# Mutating a nanobody against a bacterial cupin

The target was a bacterial cupin, a member of a superfamily known for its small β-barrel fold. The sequence used may represent one domain of the protein.

Target sequence: MKATIKYFDKAQEYYFQEGCFITEVSNSSDDEGLSIVQARVEPGRTTAWHFLTESVERYVILEGCGEVELGKQEISRVKAGDVVIIPAGMLQRITNNGKQDLKFLAICSPRFKTESYREG

Starting nanobody: QVQLQESGGGLVQAGGSLRLSCAASGSTVSYLNLGWYRQAPGKLRELVAAITIDGDIHYADSVKGRFTISRDNAKNTVYLQMNSLKAEDTAVYYCNAVLFSSDGAKQYWGQGTQVTVSS

The site centred on target residues Gln12 to Gln17, including a strand bearing Tyr14, Tyr15 and Phe16, with Phe21, Ser29, Glu42, Arg45 and Arg111 among the surrounding residues. The nanobody's CDR2 loop faced target Tyr15 and Gln17, while CDR3 covered Tyr14 and reached Ser29 and Arg111. Numbering is sequential along each chain and follows no antibody scheme.

All structures and outcomes here were computed, and none was tested in the laboratory.

## 1. A50D

Binder Ala50, in CDR2, rested against target Tyr15. With aspartate there, the mutant was a poorer predicted binder and was dropped. Asp50 still met Tyr15, but binder Asn33 lost its hydrogen bond to target Gln17. The larger, charged side chain probably fitted badly beside the ring.

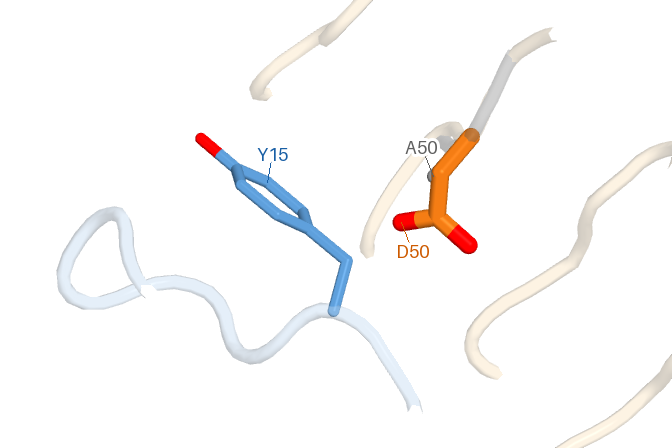
A50D beside target Tyr15, with the old side chain in gray, the new one in orange and target residues in blue. Throughout, dashed lines are the polar contacts of just the one model drawn; some don't hold up in repeat predictions, and the text doesn't count them.

## 2. D54L

Asp54 in CDR2 lay against target Gln17, close to the like charge of Glu119. Leucine left computed binding about level and was not kept. It touched both residues, while elsewhere a salt bridge formed to target Arg45 and another to Arg111 was lost. Any relief from repulsion may have been offset by placing a hydrophobic group in polar surroundings.

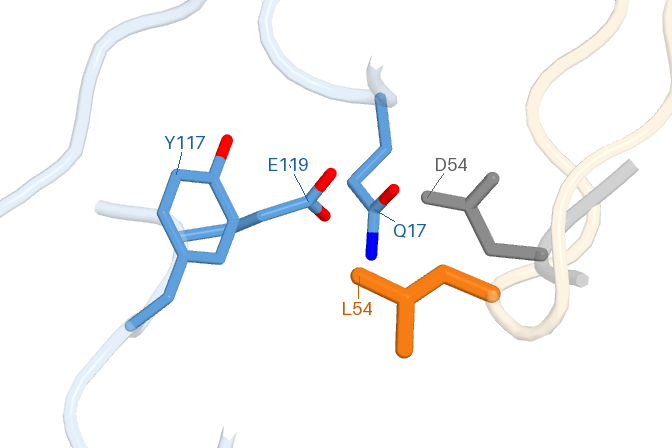
D54L with target Gln17, Tyr117 and Glu119.

## 3. A105Y

Ala105 in CDR3 touched target Tyr14 and hydrogen-bonded to Glu24 through its own backbone. Tyrosine weakened the modelled interaction, so alanine stayed. Tyr105 contacted both residues, but the backbone bond disappeared, as did the bond from binder Asn33 to target Gln17. The bulky ring may have displaced the loop.

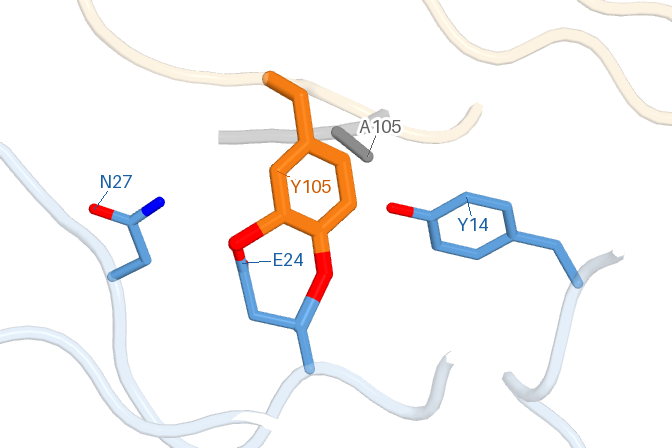
A105Y with target Tyr14, Glu24 and Asn27.

## 4. D54T

Binder Asp54, against target Gln17 and near Glu119, was changed to threonine. The mutant outperformed the starting design in silico and became the parent sequence. Thr54 kept the Gln17 contact without the negative charge. Since leucine had also removed the charge to no benefit, threonine's small size and polarity probably mattered too.

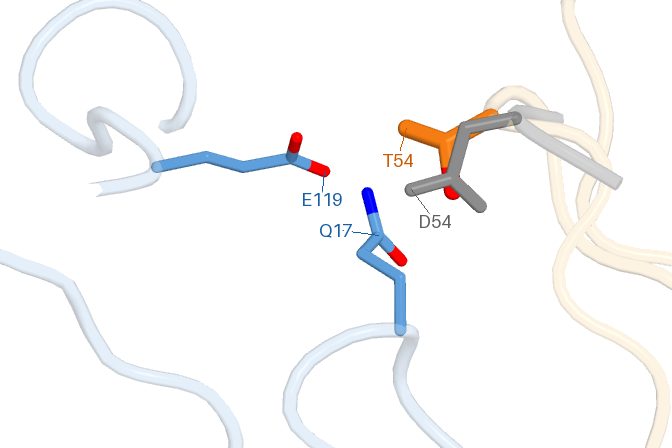
D54T with target Gln17 and Glu119.

## 5. T54I

Isoleucine replaced binder Thr54, which leaned on target Gln17. Computed binding went down, and threonine was retained. Ile54 still touched Gln17, so the likely cost was exchanging a hydroxyl for extra hydrocarbon at a polar spot.

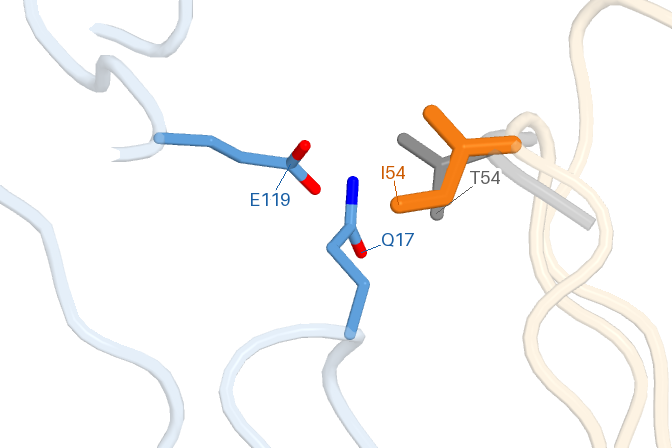
T54I with target Gln17 and Glu119.

## 6. I53L

Ile53 in CDR2 only grazed target Gln17. The predicted effect of leucine was neutral, and the parent sequence stood. Leu53 made the same marginal contact, suggesting that the exact branching mattered little.

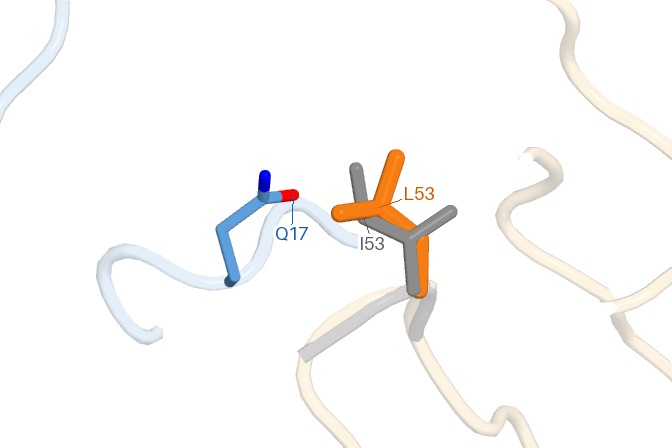
I53L near target Gln17.

## 7. D103N

Asp103 in CDR3 hydrogen-bonded to the backbone and side chain of target Ser29. The asparagine mutant performed about equally in silico and was not adopted. Its amide preserved those bonds, which apparently did not require a charge.

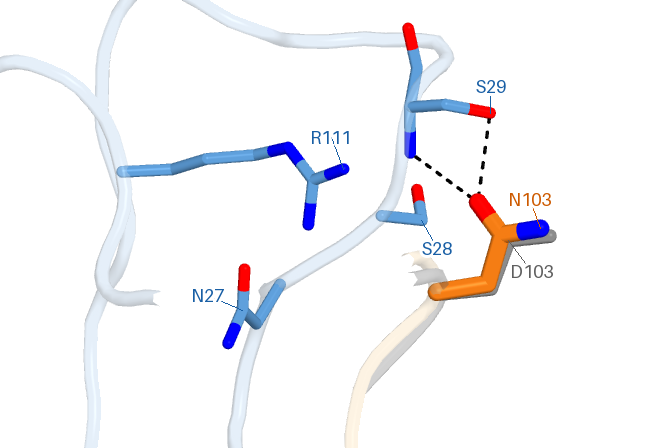
D103N with target Asn27, Ser28, Ser29 and Arg111.

## 8. I53V

Binder Ile53, just within reach of target Gln17, was shortened to valine. Computed binding hardly moved, and isoleucine stayed. Val53 still brushed Gln17, and binder Asp56 now settled against that residue too. The missing carbon seemed to have contributed little.

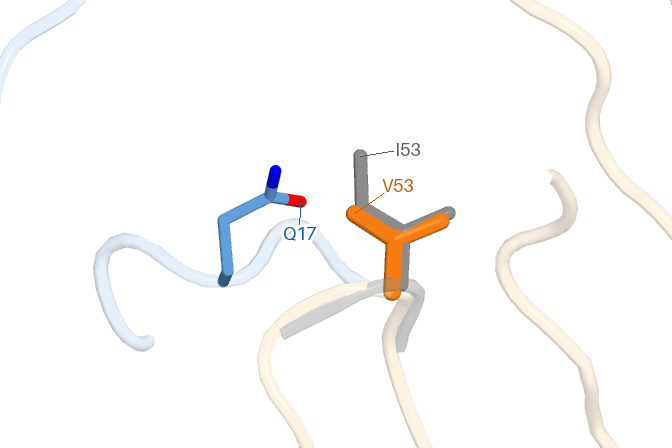
I53V near target Gln17.

## 9. S102N

Ser102 in CDR3 used its backbone to hydrogen-bond to target Arg111. With asparagine, the modelled interaction was about as strong, and the parent sequence was kept. Asn102 added a side-chain hydrogen bond to Arg111, which perhaps only replaced bonding to water.

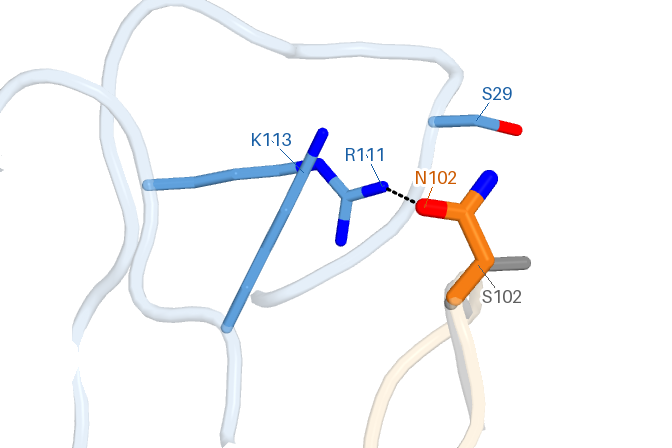
S102N with target Ser29, Arg111 and Lys113.

## 10. D56T+S102E

In CDR2, Asp56 touched and hydrogen-bonded to target Tyr15, while in CDR3, Ser102 made its backbone bond to target Arg111. The double mutant was a better predicted binder, and both mutations were carried forward.

Thr56 only skimmed Tyr15 and Gln17, Glu102 kept the backbone bond, and binder Tyr37 lost its hydrogen bond to the backbone of target Glu13. These contacts did not explain the gain. A negative charge near Arg111 may have helped, but neither mutation was tried alone.

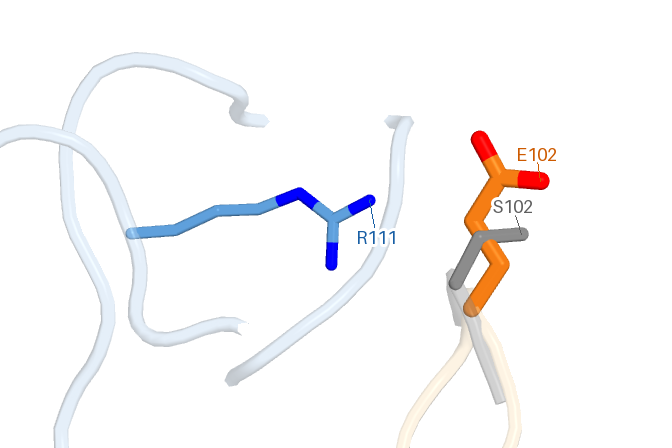
S102E beside target Arg111.

## 11. F100I

Phe100 in CDR3 nestled against target Tyr14, Phe16 and Thr114. Isoleucine had a negative predicted effect and was discarded. It reached the same residues, but a smaller, branched side chain probably covered this largely aromatic patch less fully than a flat ring.

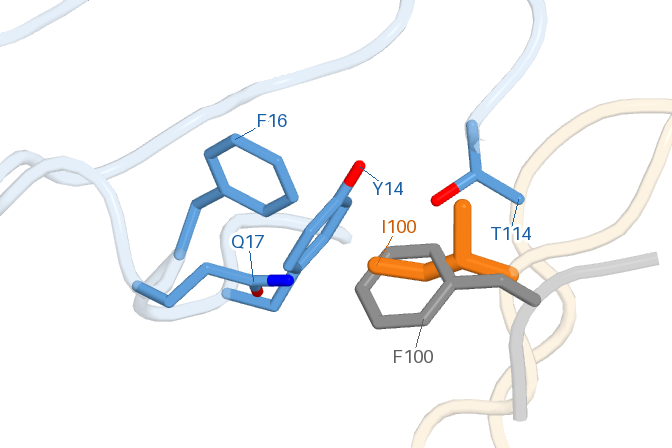
F100I with target Tyr14, Phe16, Gln17 and Thr114.

## 12. H58Y

In the parent sequence, His58 of CDR2 lay against target Tyr15 and Phe21. Tyrosine strengthened the modelled interaction and was carried forward. Tyr58 kept those contacts, extended to target Glu42 and Arg45, and hydrogen-bonded to Glu42, although binder Ala50 eased away from Tyr15. The longer ring with its hydroxyl tip seemed to suit an aromatic surface with a charged rim.

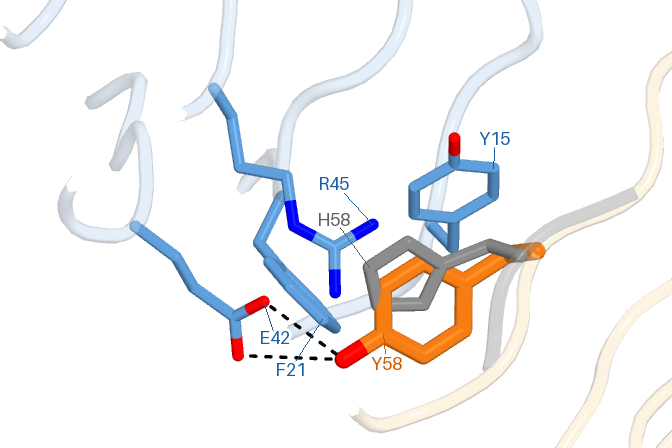
H58Y with target Tyr15, Phe21, Glu42 and Arg45.

## 13. D103P+A105Y

Binder Asp103 touched target Ser28 and hydrogen-bonded to Ser29, while binder Ala105 contacted target Tyr14 and made its backbone bond to Glu24. The double mutant underperformed in silico and was set aside.

Pro103 gave up the serines for a faint contact with target Arg111, and Tyr105 again lacked the Glu24 bond. Hydrogen bonds from binder Glu102 to Arg111 and from binder Gln107 to target Glu13 also vanished. CDR3 had probably shifted, but since A105Y was unfavorable alone, proline's share remained uncertain.

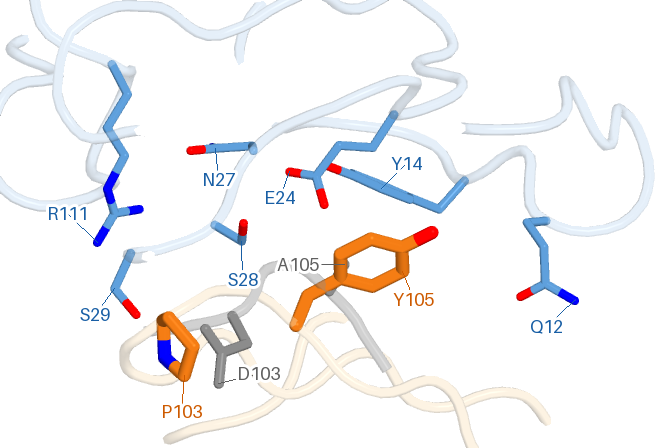
D103P+A105Y with target residues including Tyr14, Glu24, Ser28, Ser29 and Arg111.

## 14. I53P

Binder Ile53, with its glancing contact to target Gln17, became proline. Computed binding fell sharply, and the mutation was rejected. Pro53 had no consistent target contact. Binder Thr52 and Thr54 came away from target Tyr15 and Gln17, respectively, and binder Asn33 switched its hydrogen bond from Gln17 to the Tyr15 backbone. Proline restricts the backbone and lacks an amide hydrogen, so it probably distorted CDR2.

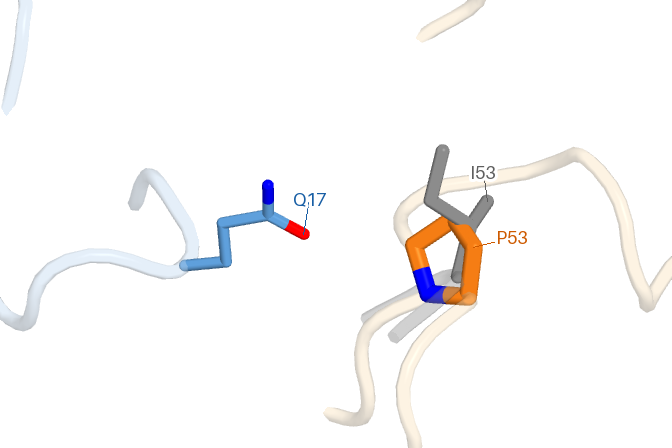
I53P near target Gln17.

## 15. A50F

Binder Ala50 by now made only light contact with target Tyr15. Phenylalanine gave a poorer predicted binder and was not kept. Phe50 pressed against Tyr15, but binder Thr52 lost that contact, and binder Asn33 and Thr54 lost their interactions with target Gln17. Together with A50D, this suggested little room for larger residues.

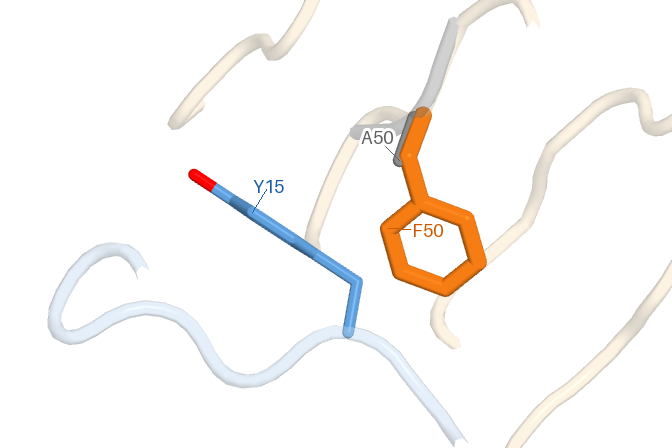
A50F beside target Tyr15.

## 16. I53W

Tryptophan replaced binder Ile53 at the fringe of target Gln17. The predicted effect was negative, leaving the parent sequence in place. Trp53 scarcely touched Gln17 either, so the contacts offered no explanation. The loop may accommodate modest aliphatic side chains more easily than a large ring.

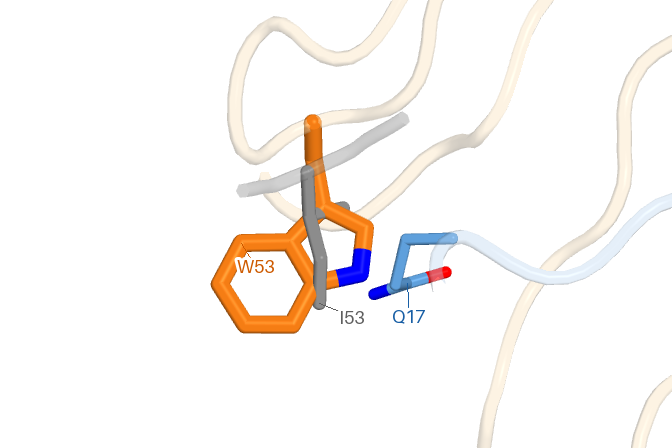
I53W near target Gln17.

## 17. Y58S

Binder Tyr58 spanned target Tyr15, Phe21, Glu42 and Arg45. With serine, the modelled interaction got weaker, so tyrosine stayed. Ser58 touched and hydrogen-bonded to Tyr15 but reached none of the others. New hydrogen bonds from binder Thr54 and Thr56 to target Glu119 apparently could not make up for the missing ring.

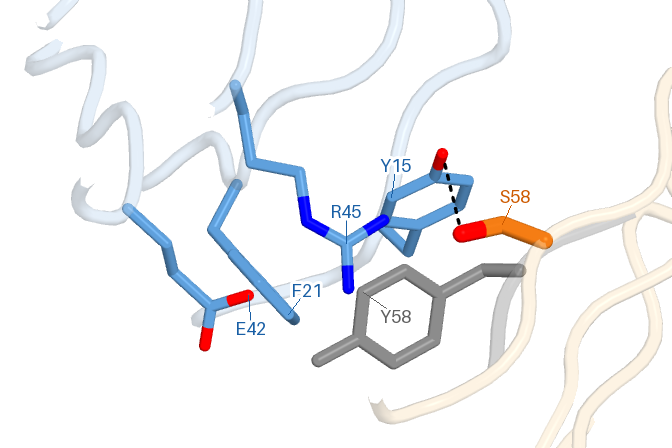
Y58S with target Tyr15, Phe21, Glu42 and Arg45.

## 18. E102D

In the parent sequence, binder Glu102 made a salt bridge and a backbone hydrogen bond to target Arg111, but sat near the like charge of Glu115. Aspartate left computed binding essentially unchanged and was not adopted. Asp102 kept the Arg111 interactions and added a salt bridge to target Lys113, while approaching Glu32 instead of Glu115. This patch of mixed charges seemed to accept either acid.

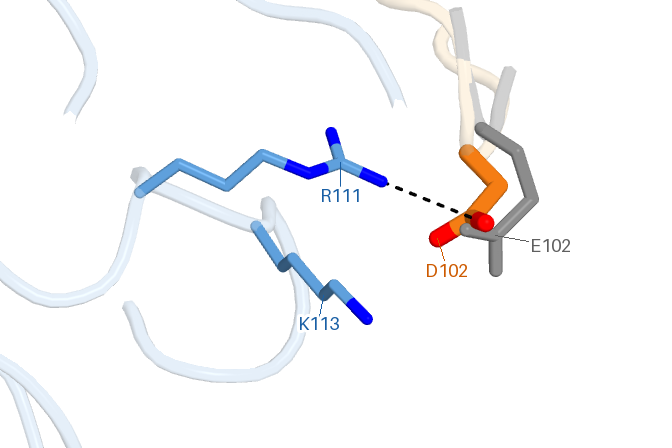
E102D with target Arg111 and Lys113.

## 19. Y58D+Y59T

Binder Tyr58 covered target Tyr15, Phe21, Glu42 and Arg45, and the backbone of its neighbor Tyr59 hydrogen-bonded to Arg45. The double mutant was a much poorer predicted binder and was discarded.

Asp58 hydrogen-bonded to Tyr15 and formed a salt bridge with Arg45, but lost Phe21 and Glu42. Thr59 made no lasting contact, and binder Asp61 lost its own salt bridge to Arg45. Removing the ring at 58 probably contributed, as in Y58S, though the two mutations' effects could not be separated.

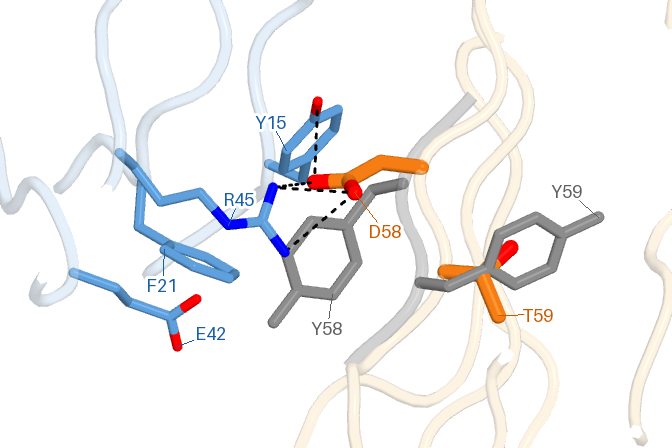
Y58D+Y59T with target Tyr15, Phe21, Glu42 and Arg45.

## The final design and what the predictions favored

The best design carried D54T+D56T+H58Y+S102E. It was a far better predicted binder than the starting nanobody, and its interface was modelled with confidence.

Final sequence: QVQLQESGGGLVQAGGSLRLSCAASGSTVSYLNLGWYRQAPGKLRELVAAITITGTIYYADSVKGRFTISRDNAKNTVYLQMNSLKAEDTAVYYCNAVLFSEDGAKQYWGQGTQVTVSS

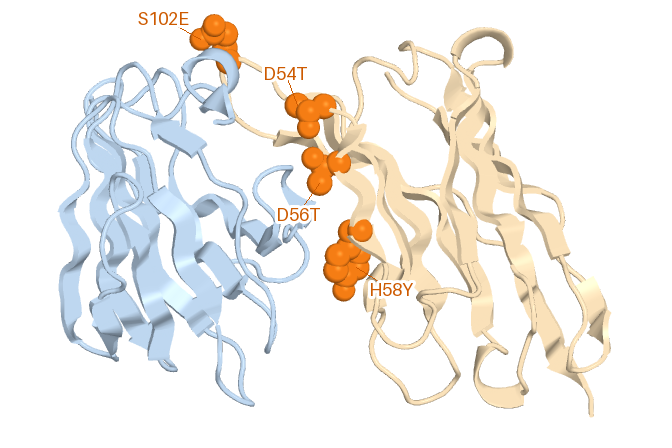
The final complex, with the target in pale blue, the binder in pale orange and side chains that differ from the start as orange spheres.

The predictions favored an aromatic side chain on each of the target's aromatic patches. Binder Phe100 covered Tyr14 and Phe16, while binder Tyr58 covered Tyr15 and Phe21 and hydrogen-bonded to Glu42. At binder position 54, beside target Gln17 and Glu119, they preferred small, polar, uncharged threonine. Threonine at 56 and an acid at 102, facing target Arg111, were supported as a pair.

Polar contacts surrounded this core. Binder Asn33 bonded to target Gln17, aspartate or asparagine at binder 103 to target Ser29, and binder Tyr59 and Asp61 to target Arg45. Binder Gln107 held the target backbone at Gln12 and Glu13. Leu47, Thr52 and Val98 of the binder added packing, though they were never varied.

The predictions argued against enlarging binder Ala50 or Ala105, removing the rings at 58 or 100, or placing a hydrophobic residue at 54. Position 53 accepted isoleucine, leucine or valine, but tryptophan was unfavorable and proline much more so. Extra hydrogen bonds or salt bridges did not by themselves raise computed binding, so the safest course appeared to be preserving the aromatic contacts and the shape of both loops.